The starting design was a 125-residue nanobody directed against bacterial ribonuclease HII. Both chains are numbered sequentially, without an antibody numbering scheme.

Target sequence: MEINISKKSVMAVKNQLSDLSLAEQKAWIPILRADERKGIQALAEQIERRLQKVAMEEERLAHMWQIERALQADGYCRIAGTDEAGRGPLAGPVVAAAVILPDNLFLPGLNDSKKINASKREALAARIRAAALSYAIGEVSEAEIDRLNILHAAELAMNRALAALGDFSIVLVDGTNRVDGKYRQKNVIGGDAKSASIAAASILAKVHRDALMLKLDQSYPQYGFAQHKGYGTADHYAAIRRYGPSPCHRKSFKLFQ

Starting nanobody: QVQLVESGGGSVQAGGSLRLSCAASGNDLVFAAKGWFRQGPGKEREGVASIRTFLEKAYYTDSVKGRFTISQDNAKNTIYLQMNSLKPEDTAMYFCAGSVRRISDLLAVEKYDYWGRGTQVTVSS

Predicted starting complex, target first:
């Protein structure tokens, strides 16, 4: 990298910088700022914005471990997280996941599963499965939802996941859901944004349920499950009116609008 | 499932240079830290150079500062160790390692969960 940029065009300097890592580009900021040309000074500003974005994401990810860190300080050594997906859909099972993560696991992009696009969600799910100390899925069928109700079905899905997870000392639970009384639990309102363990579970549950709905679309292609995942869209209600409910529809739900 | 594979080792005269590479494959994992470690004959494994992958901040043991440079190519999932001004005491098996956890002591051997098989570096006087 040539140090003297005074004879280089703005585009030539930009191209030279693009060959460098962000850390290497950071070292150039004082030189770029000292240049008289506003176009060169703007390159320094762009590098600074990228550095700030990286630092902010690092801090955000660190804050998602605050609850787990506090529990570790109180003596809890194997902390589980659990969350469910699929309470609202008219069809298909409700799914929960439970996970135990290595301490301070690095998962860039980890967030509420609803804020992450499908491609990024699947990539995060693969990373979570590869790195978790343990994880498990619990499913509760449409028939079981109809027999129980959706609240108790979601809690049953969580309990099935937790039963398959192996030993843990406490479980972080999203929202106000109750798990089996034999487990020590701590509820976290908005937990999928506040706890890495809950966020990881929410991603695993969502990815798993979406895959199940794609399989149901193969069996019942007339309802559009691949697109709406069983949620009550206008197209879904129209399909129910035209074809009637399928065996995978939740008969206890309001299926006709 | 994750494999870390070192290359670039070999024999060199004192004062010479070598560049080590470590490629990660089978990679559903994202490392928070990657590093180079070494074990000399009859010695414990020790940290040489490490990098915080997201911040791209490097750390070095004192005996290699100014002589060794760690770098990474995240697109290729590869880290490098440029070793200049090599000394006979740099003779060791060099290992690549990764941690999926955010850790505070980046040169501590026990903080790394994923290891390569190593590549031999021999510096003759």
């Amino acid at each position: 990298m040539e140090i003297n940029i005074s004879k280089k065009s703005v585009m030539a300097v930009k191209n030279q910088l693009s060959d460098l890592s962000l850390a290497e580009q950071k070292a150039w900021i004082p030189i770029l700022r000292a240049d008289e040309r506003k176009g060169i000074q703007a390159l320094a500003e762009q590098i600074e914005r990228r550095l700030q974005k990286v630092a902010m994401e690092e801090e955000r990810l660190a804050h998602m471990w605050q609850i787990e860190r506090a529990l570790q300080a109180d003596g809890y050594c194997r902390i589980a997280g659990t969350d469910e997906a699929g309470r609202g859909p008219l069809a298909g099972p409700v799914v929960a996941a439970a996970v135990i993560l290595p301490d301070n696991l690095f998962l860039p992009g980890l967030n509420d599963s609803k804020k992450i696009n499908a491609s990024k969600r699947e990539a995060l799910a693969a990373r979570i499965r590869a790195a978790a100390l343990s994880y498990a899925i619990g499913e509760v069928s449409e028939a079981e939802i109809d027999r129980l109700n959706i609240l108790h079905a979601a809690e049953l899905a969580m309990n099935r996941a937790l039963a398959a997870l192996g030993d843990f000392s406490i479980v972080l639970v999203d929202g106000t859901n109750r798990v089996d009384g034999k487990y020590r639990q701590k509820n976290v309102i908005g937990g999928d944004a506040k706890s890495a363990s809950i966020a990881a579970a929410s991603i695993l549950a969502k990815v798993h349920r979406d895959a199940l709905m794609l399989k149901l679309d193969q069996s019942y292609p007339q309802y559009g499950f691949a697109q709406h995942k069983g949620y009550g869209t206008a197209d879904h209600y129209a399909a129910i009116r035209r074809y009637g409910p399928s065996p995978c529809h939740r008969k206890s739900f309001k299926l006709f609008q | 499932q994750v494999q870390l594979v070192e290359s670039g080792g070999g024999s060199v005269q004192a004062g010479g240079s070598l560049r080590l590479s470590c490629a990660a494959s089978g990679n559903d994992l994202v490392f928070a830290a990657k590093g180079w470690f070494r074990q000399g004959p009859g010695k414990e494994r020790e940290g040489v150079a490490s990098i915080r992958t997201f911040l791209e901040k490097a750390y070095y043991t004192d005996s290699v500062k100014g002589r060794f440079t760690i770098s990474q190519d995240n697109a290729k999932n590869t880290i490098y160790l440029q070793m200049n001004s090599l000394k006979p005491e740099d003779t060791a098996m060099y290992f690549c390692a990764g941690s999926v956890r955010r850790i505070s002591d980046l040169l501590a051997v026990e903080k790394y969960d994923y290891w390569g098989r190593g590549t031999q570096v021999t510096v003759s006087s």

The nanobody sat across the target's P102 to P108 loop and the neighbouring helices. Its CDR1 lay against target F106, P108 and the helix carrying A126 to A131, while CDR2 met F106, the helix carrying V54 to E58, and the region around A23. CDR3 ran along the target loop, hydrogen bonding backbone to backbone with N104 and F106. All structures and effects described here were predicted by computation and assessed at the interface, not measured. Each variant was compared with the baseline, the best design up to that point.

## Variant 1: positions 31, 32 and 55

The binder was mutated from F to R at position 31, A to S at position 32 and L to H at position 55. F31 had grazed target F106, A32 had rested against it, and L55 had brushed target V54. Modelling suggested that the binder lost much of its affinity. No reliable binding pose emerged. Making these nonpolar positions polar probably disfavoured burial against hydrophobic target residues, although no single mutation could be blamed.

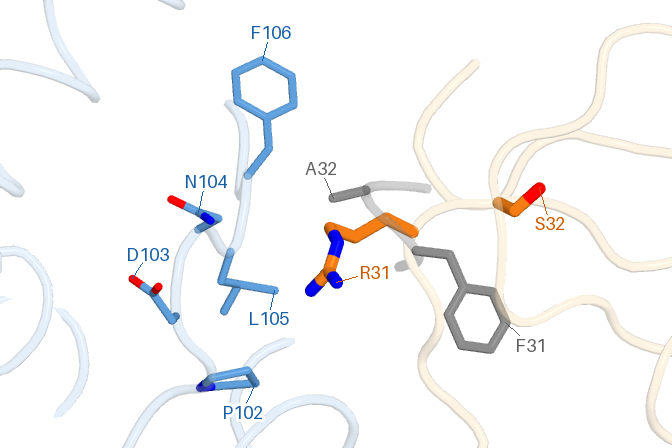
F to R at position 31 and A to S at position 32 near target P102 to F106, with old side chains gray, new ones orange and target residues blue. Dashes in these pictures mark polar contacts in a single prediction; a bond that most other predictions lack is treated as absent in the text.

## Variant 2: position 55

The mutation was L to I at position 55, where leucine had only skimmed target V54. Its predicted consequence for complex formation was a gain, and I55 entered the baseline. Isoleucine settled against target V54 and E58, although binder R102 lost its salt bridge to E58 and its packing against N104. Branching closer to the backbone probably suited this helix face better.

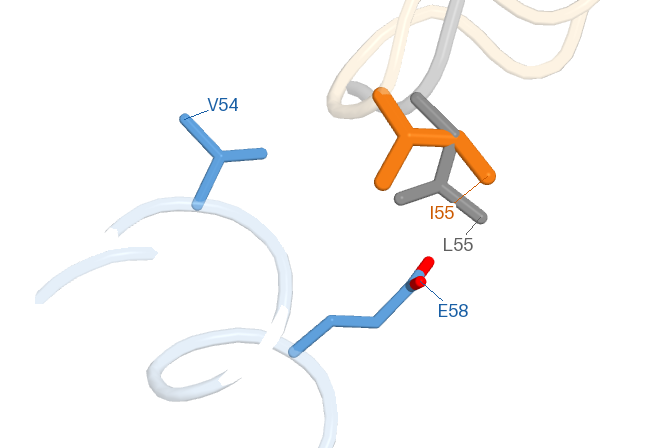
L to I at position 55, beside target V54 and E58.

## Variant 3: position 54

Next came F to L at position 54, whose ring had contacted target V54, E57, E58, F106 and P108. When this was modelled, the complex was stabilized, and L54 was carried forward. Leucine kept these partners except P108. Binder R102 regained its salt bridge to E58, while also approaching the like-charged target R69. A smaller hydrophobic side chain may have fitted more comfortably between helix and loop.

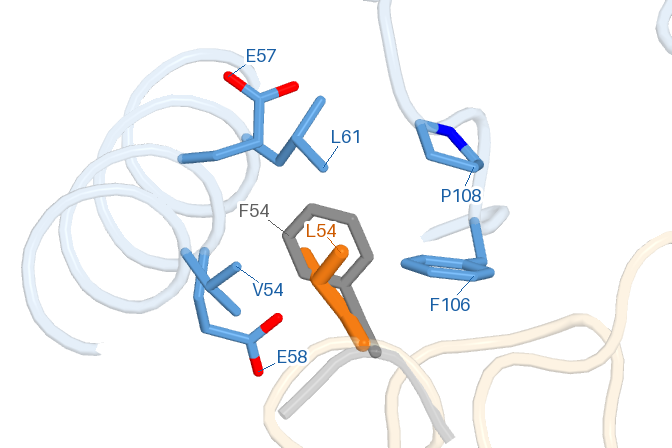
F to L at position 54, among target V54, E57, E58, L61, F106 and P108.

## Variant 4: positions 52, 54 and 102

This variant combined R to E at position 52, L to S at position 54 and R to A at position 102. R52 had lightly touched target E58, and L54 had bridged helix and loop. R102 had paired with E58, contacted A62 and F106, and packed and hydrogen bonded with N104. The predicted effect on binding was strongly negative. No dependable pose was found, plausibly because two well-packed side chains were shortened while a negative charge was placed near E58.

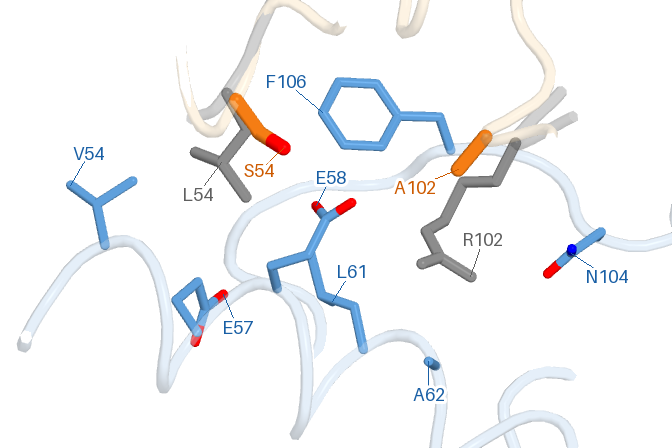
R to A at position 102 and L to S at position 54, laid onto the baseline pose near target V54, E58, A62 and F106.

## Variant 5: positions 56, 100 and 108

The mutations were E to G at position 56, V to I at position 100 and A to D at position 108. E56 had hydrogen bonded to target S21 and the backbone of L22 and A23. V100 had lain against target L105, with a backbone bond to F106, and A108 had no lasting contact. Predicted affinity stayed near baseline, and the mutations were not kept. G56 only grazed A23, I100 preserved valine's contacts, and D108 stayed clear of the target. The hydrogen bonds of E56 thus seemed dispensable, unless another change compensated.

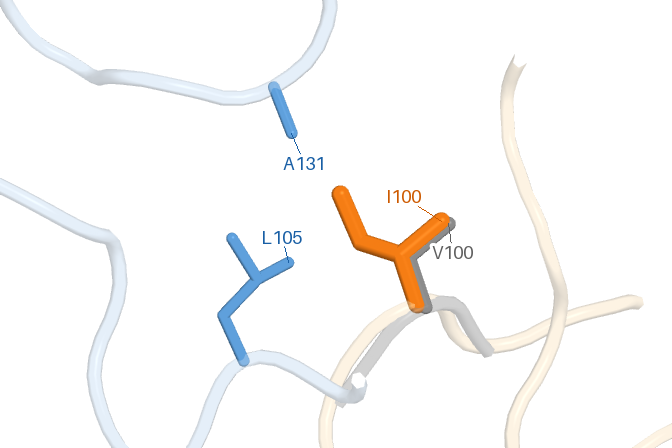
V to I at position 100, beside target L105 and A131.

## Variant 6: positions 100, 101 and 102

CDR3 received V to S at position 100, R to Y at position 101 and R to K at position 102. These residues had followed the target loop, V100 on L105, R101 on P102 and D103, and R102 on N104 and F106. The variant was predicted to bind far worse. It had no credible pose, so keeping a positive charge at binder position 102 was apparently not enough to offset the combined changes.

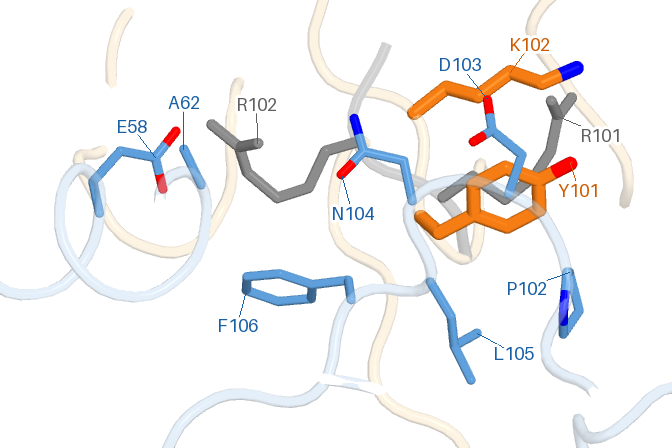
R to Y at position 101 and R to K at position 102, laid onto the baseline pose near target E58, A62 and P102 to F106.

## Variant 7: position 29

CDR1 was mutated from L to F at position 29, where leucine had rested on target A130 and A131. The models suggested that the binder retained about the same affinity, and the baseline stood. Phenylalanine merely brushed A130, while binder R101 gained contact with N104. Close packing on these alanines therefore appeared to be optional.

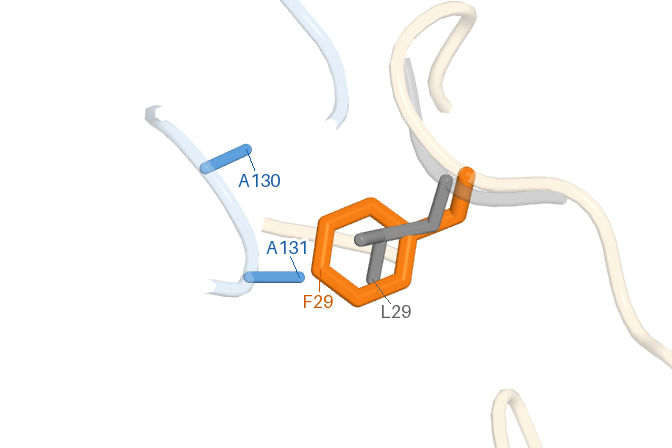
L to F at position 29, beside target A130 and A131.

## Variant 8: position 54

The mutation L to V at position 54 shortened a side chain that had reached target V54, E57, E58 and F106. The predicted result was a loss of binding. Valine held only F106, and binder I55 also lost contact with target V54 and E58. Valine was probably too short to keep CDR2 seated on the helix.

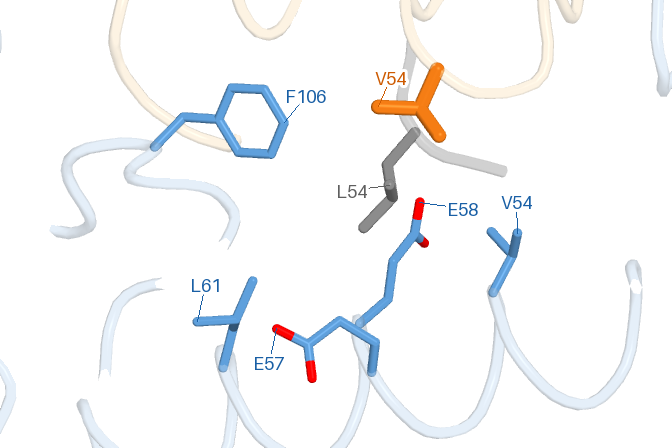
L to V at position 54, near target V54, E57, E58, L61 and F106.

## Variant 9: position 100

Here the change was V to Q at position 100, whose valine had packed against target L105. The modelled complex was destabilized. Glutamine kept that contact and the backbone bond to F106, but binder L29 left A130 and A131. Since variant 7 had tolerated a similar loss, the likelier cost was a polar amide in hydrophobic surroundings.

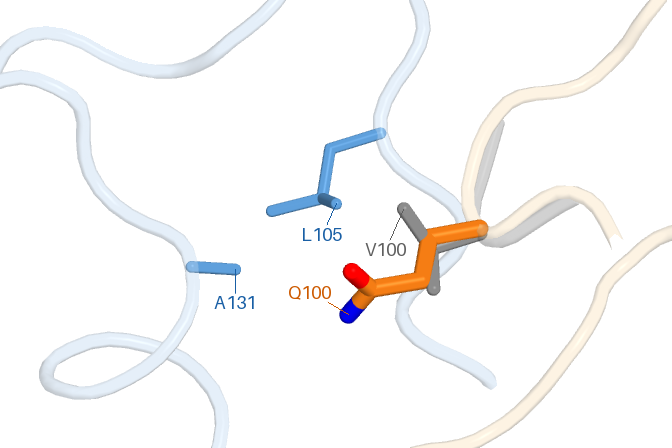
V to Q at position 100, beside target L105 and A131.

## Variant 10: positions 100, 101 and 102

This variant carried V to A at position 100, R to S at position 101 and R to K at position 102. The original residues had covered target P102 to F106, with R102 extending to E58 and A62. The computed effect on binding was markedly negative. The pose shifted, A100 lost L105, and S101 traded its packing for a hydrogen bond to the D103 backbone. K102 kept the E58 salt bridge but no longer met A62 or F106. Polar bonds seemingly could not replace the lost packing.

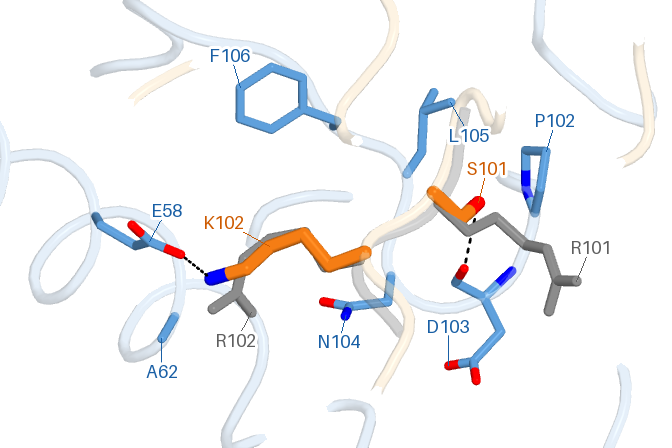
R to K at position 102 and R to S at position 101, near target E58, A62 and P102 to F106.

## Variant 11: position 29

The mutation L to K at position 29 replaced the leucine lying on target A130 and A131. Relative to the baseline, it lowered predicted affinity. Lysine hardly reached A130, although binder R52 gained a salt bridge to E58. Phenylalanine had made equally little contact without penalty, so the charge beside this nonpolar patch was the more likely cause.

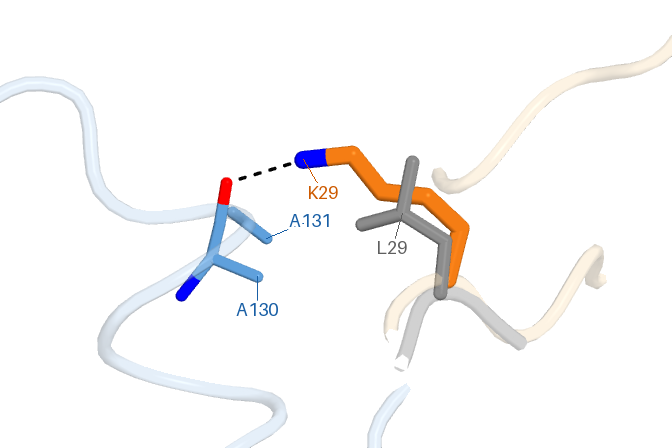
L to K at position 29, beside target A130 and A131.

## Variant 12: positions 28, 31 and 54

The mutations were D to E at position 28, F to E at position 31 and L to Y at position 54. D28 had contacted target A126 and R127, F31 had skimmed F106, and L54 had spanned helix and loop. The variant was predicted to bind worse. E28 exchanged its packing for a backbone hydrogen bond with R127, E31 still skimmed F106, and Y54 added P108 to leucine's partners. Binder L29 moved from A130 toward R127, and R101 slipped from P102 and D103 to N104. The larger ring or the new charge near F106 may have disturbed the fit.

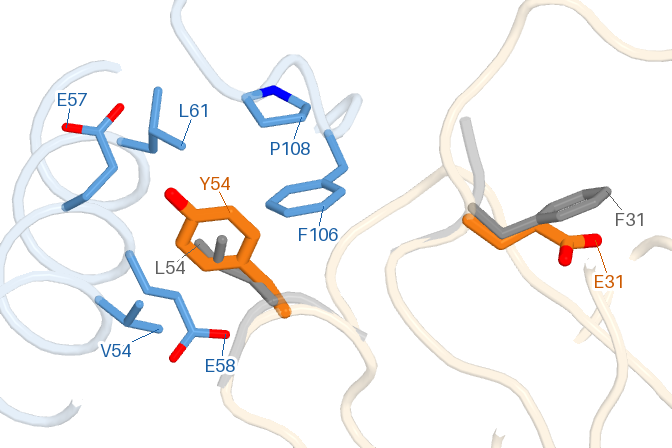
L to Y at position 54 and F to E at position 31, near target V54, E57, E58, F106 and P108.

## Variant 13: position 29

The leucine on target A130 and A131 was exchanged for its isomer, L to I at position 29. Modelling indicated essentially unchanged affinity, and leucine was retained. Isoleucine made only glancing contact with A130, and binder R102 moved away from target R69. Hydrophobic character seemed to matter more at position 29 than shape.

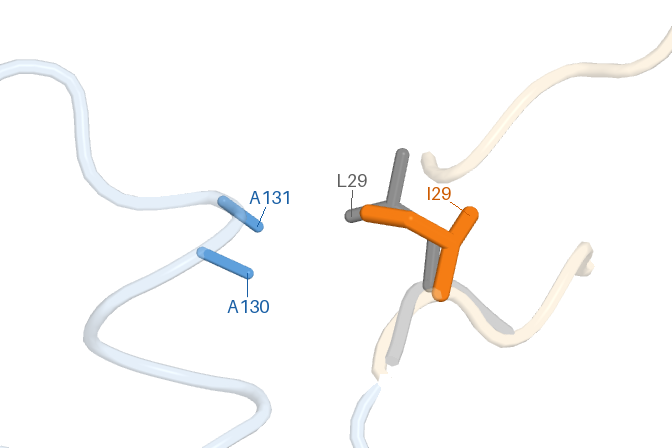
L to I at position 29, beside target A130 and A131.

## Variant 14: position 102

The mutation R to G at position 102 removed the side chain that had engaged target E58, A62, N104 and F106. The predicted consequence was a large loss of binding. Backbone bonding to N104 survived, binder R52 took over the E58 salt bridge, and R101 gained contact with N104. The loss therefore probably reflected the missing side-chain packing, perhaps with added loop flexibility.

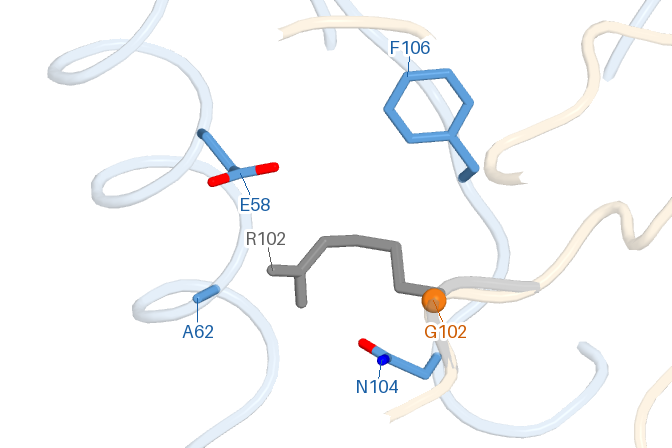
R to G at position 102, near target E58, A62, N104 and F106.

## Variant 15: positions 55, 56 and 102

This variant combined I to L at position 55, E to G at position 56 and R to I at position 102. I55 had contacted target V54 and E58, E56 had bonded to S21 through A23, and R102 had stretched from the target loop to E58 and A62. In the model, the complex was destabilized. L55 lost E58, and G56 only brushed A23. I102 reached L61 and F106 and kept the backbone pairing with N104, but lacked A62 and the salt bridge. Undoing variant 2 probably contributed, so isoleucine at position 102 could not be judged separately.

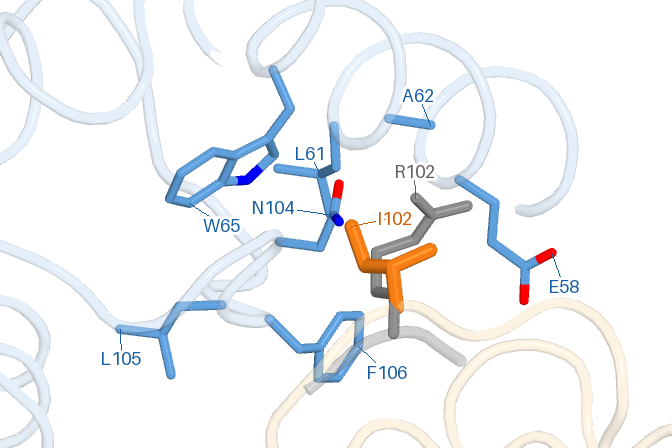
R to I at position 102, near target E58, L61, A62, W65, N104 and F106.

## Variant 16: positions 56, 100 and 102

The mutations were E to G at position 56, V to I at position 100 and R to M at position 102. E56 had bonded to target S21 through A23, V100 had rested on L105, and R102 had engaged E58, A62, N104 and F106 while lying near R69. The predicted effect on binding was positive, and all three were adopted. G56 gave up glutamate's bonds, and I100 kept valine's contacts. M102 nestled against L61, A62, N104 and F106 and kept the backbone pairing with N104. Binder R52 now paired with E58, and R101 also touched N104.

Methionine plausibly filled this largely nonpolar site without repelling R69. The other two mutations had appeared in the neutral variant 5, which pointed toward M102, but it was never tested alone.

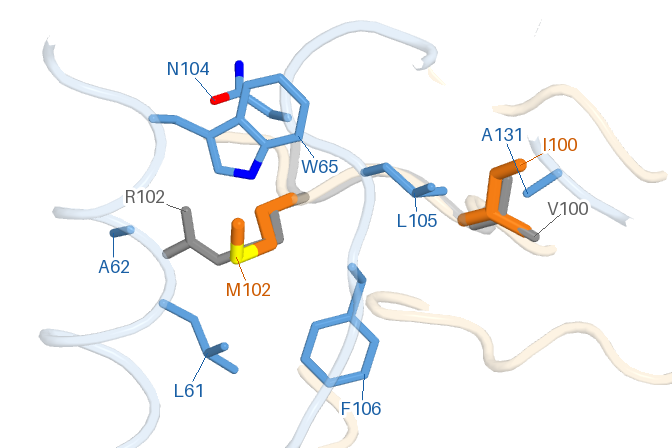
R to M at position 102 and V to I at position 100, near target L61, A62, W65, N104, L105, F106 and A131.

## The resulting design

Variant 16 was the best design overall, with a confidently modelled interface and far better predicted binding than the start. It differed from the start by L54, I55, G56, I100 and M102.

Final nanobody: QVQLVESGGGSVQAGGSLRLSCAASGNDLVFAAKGWFRQGPGKEREGVASIRTLIGKAYYTDSVKGRFTISQDNAKNTIYLQMNSLKPEDTAMYFCAGSIRMISDLLAVEKYDYWGRGTQVTVSS

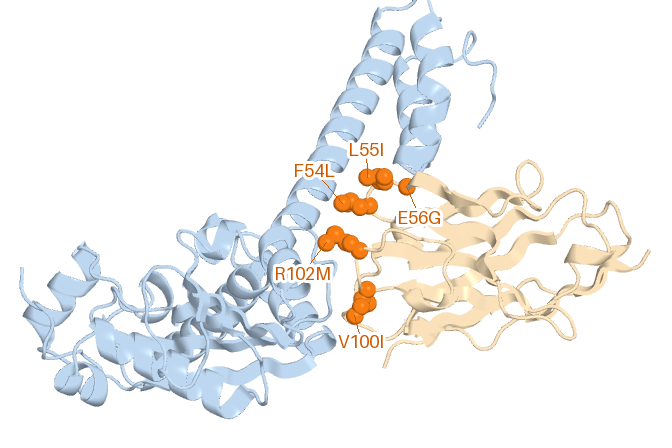
The final complex, with the target pale blue, the binder pale orange and side chains that differ from the start as orange spheres.

## What the target wanted from a binder

The predictions favoured hydrophobic packing around target F106, supported by CDR3 backbone bonds to N104 and F106. Binder position 102 did best with a long side chain reaching both A62 and F106, and the best design used methionine there, leaving binder R52 to pair with target E58. Position 54 preferred leucine to either phenylalanine or valine, and position 55 preferred isoleucine to leucine. Position 100 suited valine or isoleucine against target L105, while position 29 accepted leucine, isoleucine or phenylalanine. Binder V30, A32 and R101 completed the contact with the target loop, whereas the hydrogen bonds from position 56 appeared expendable.

The predictions argued against shortening the side chains at binder positions 54 and 102, placing lysine at 29 or glutamine at 100, and trading nonpolar packing for polar groups at several positions at once.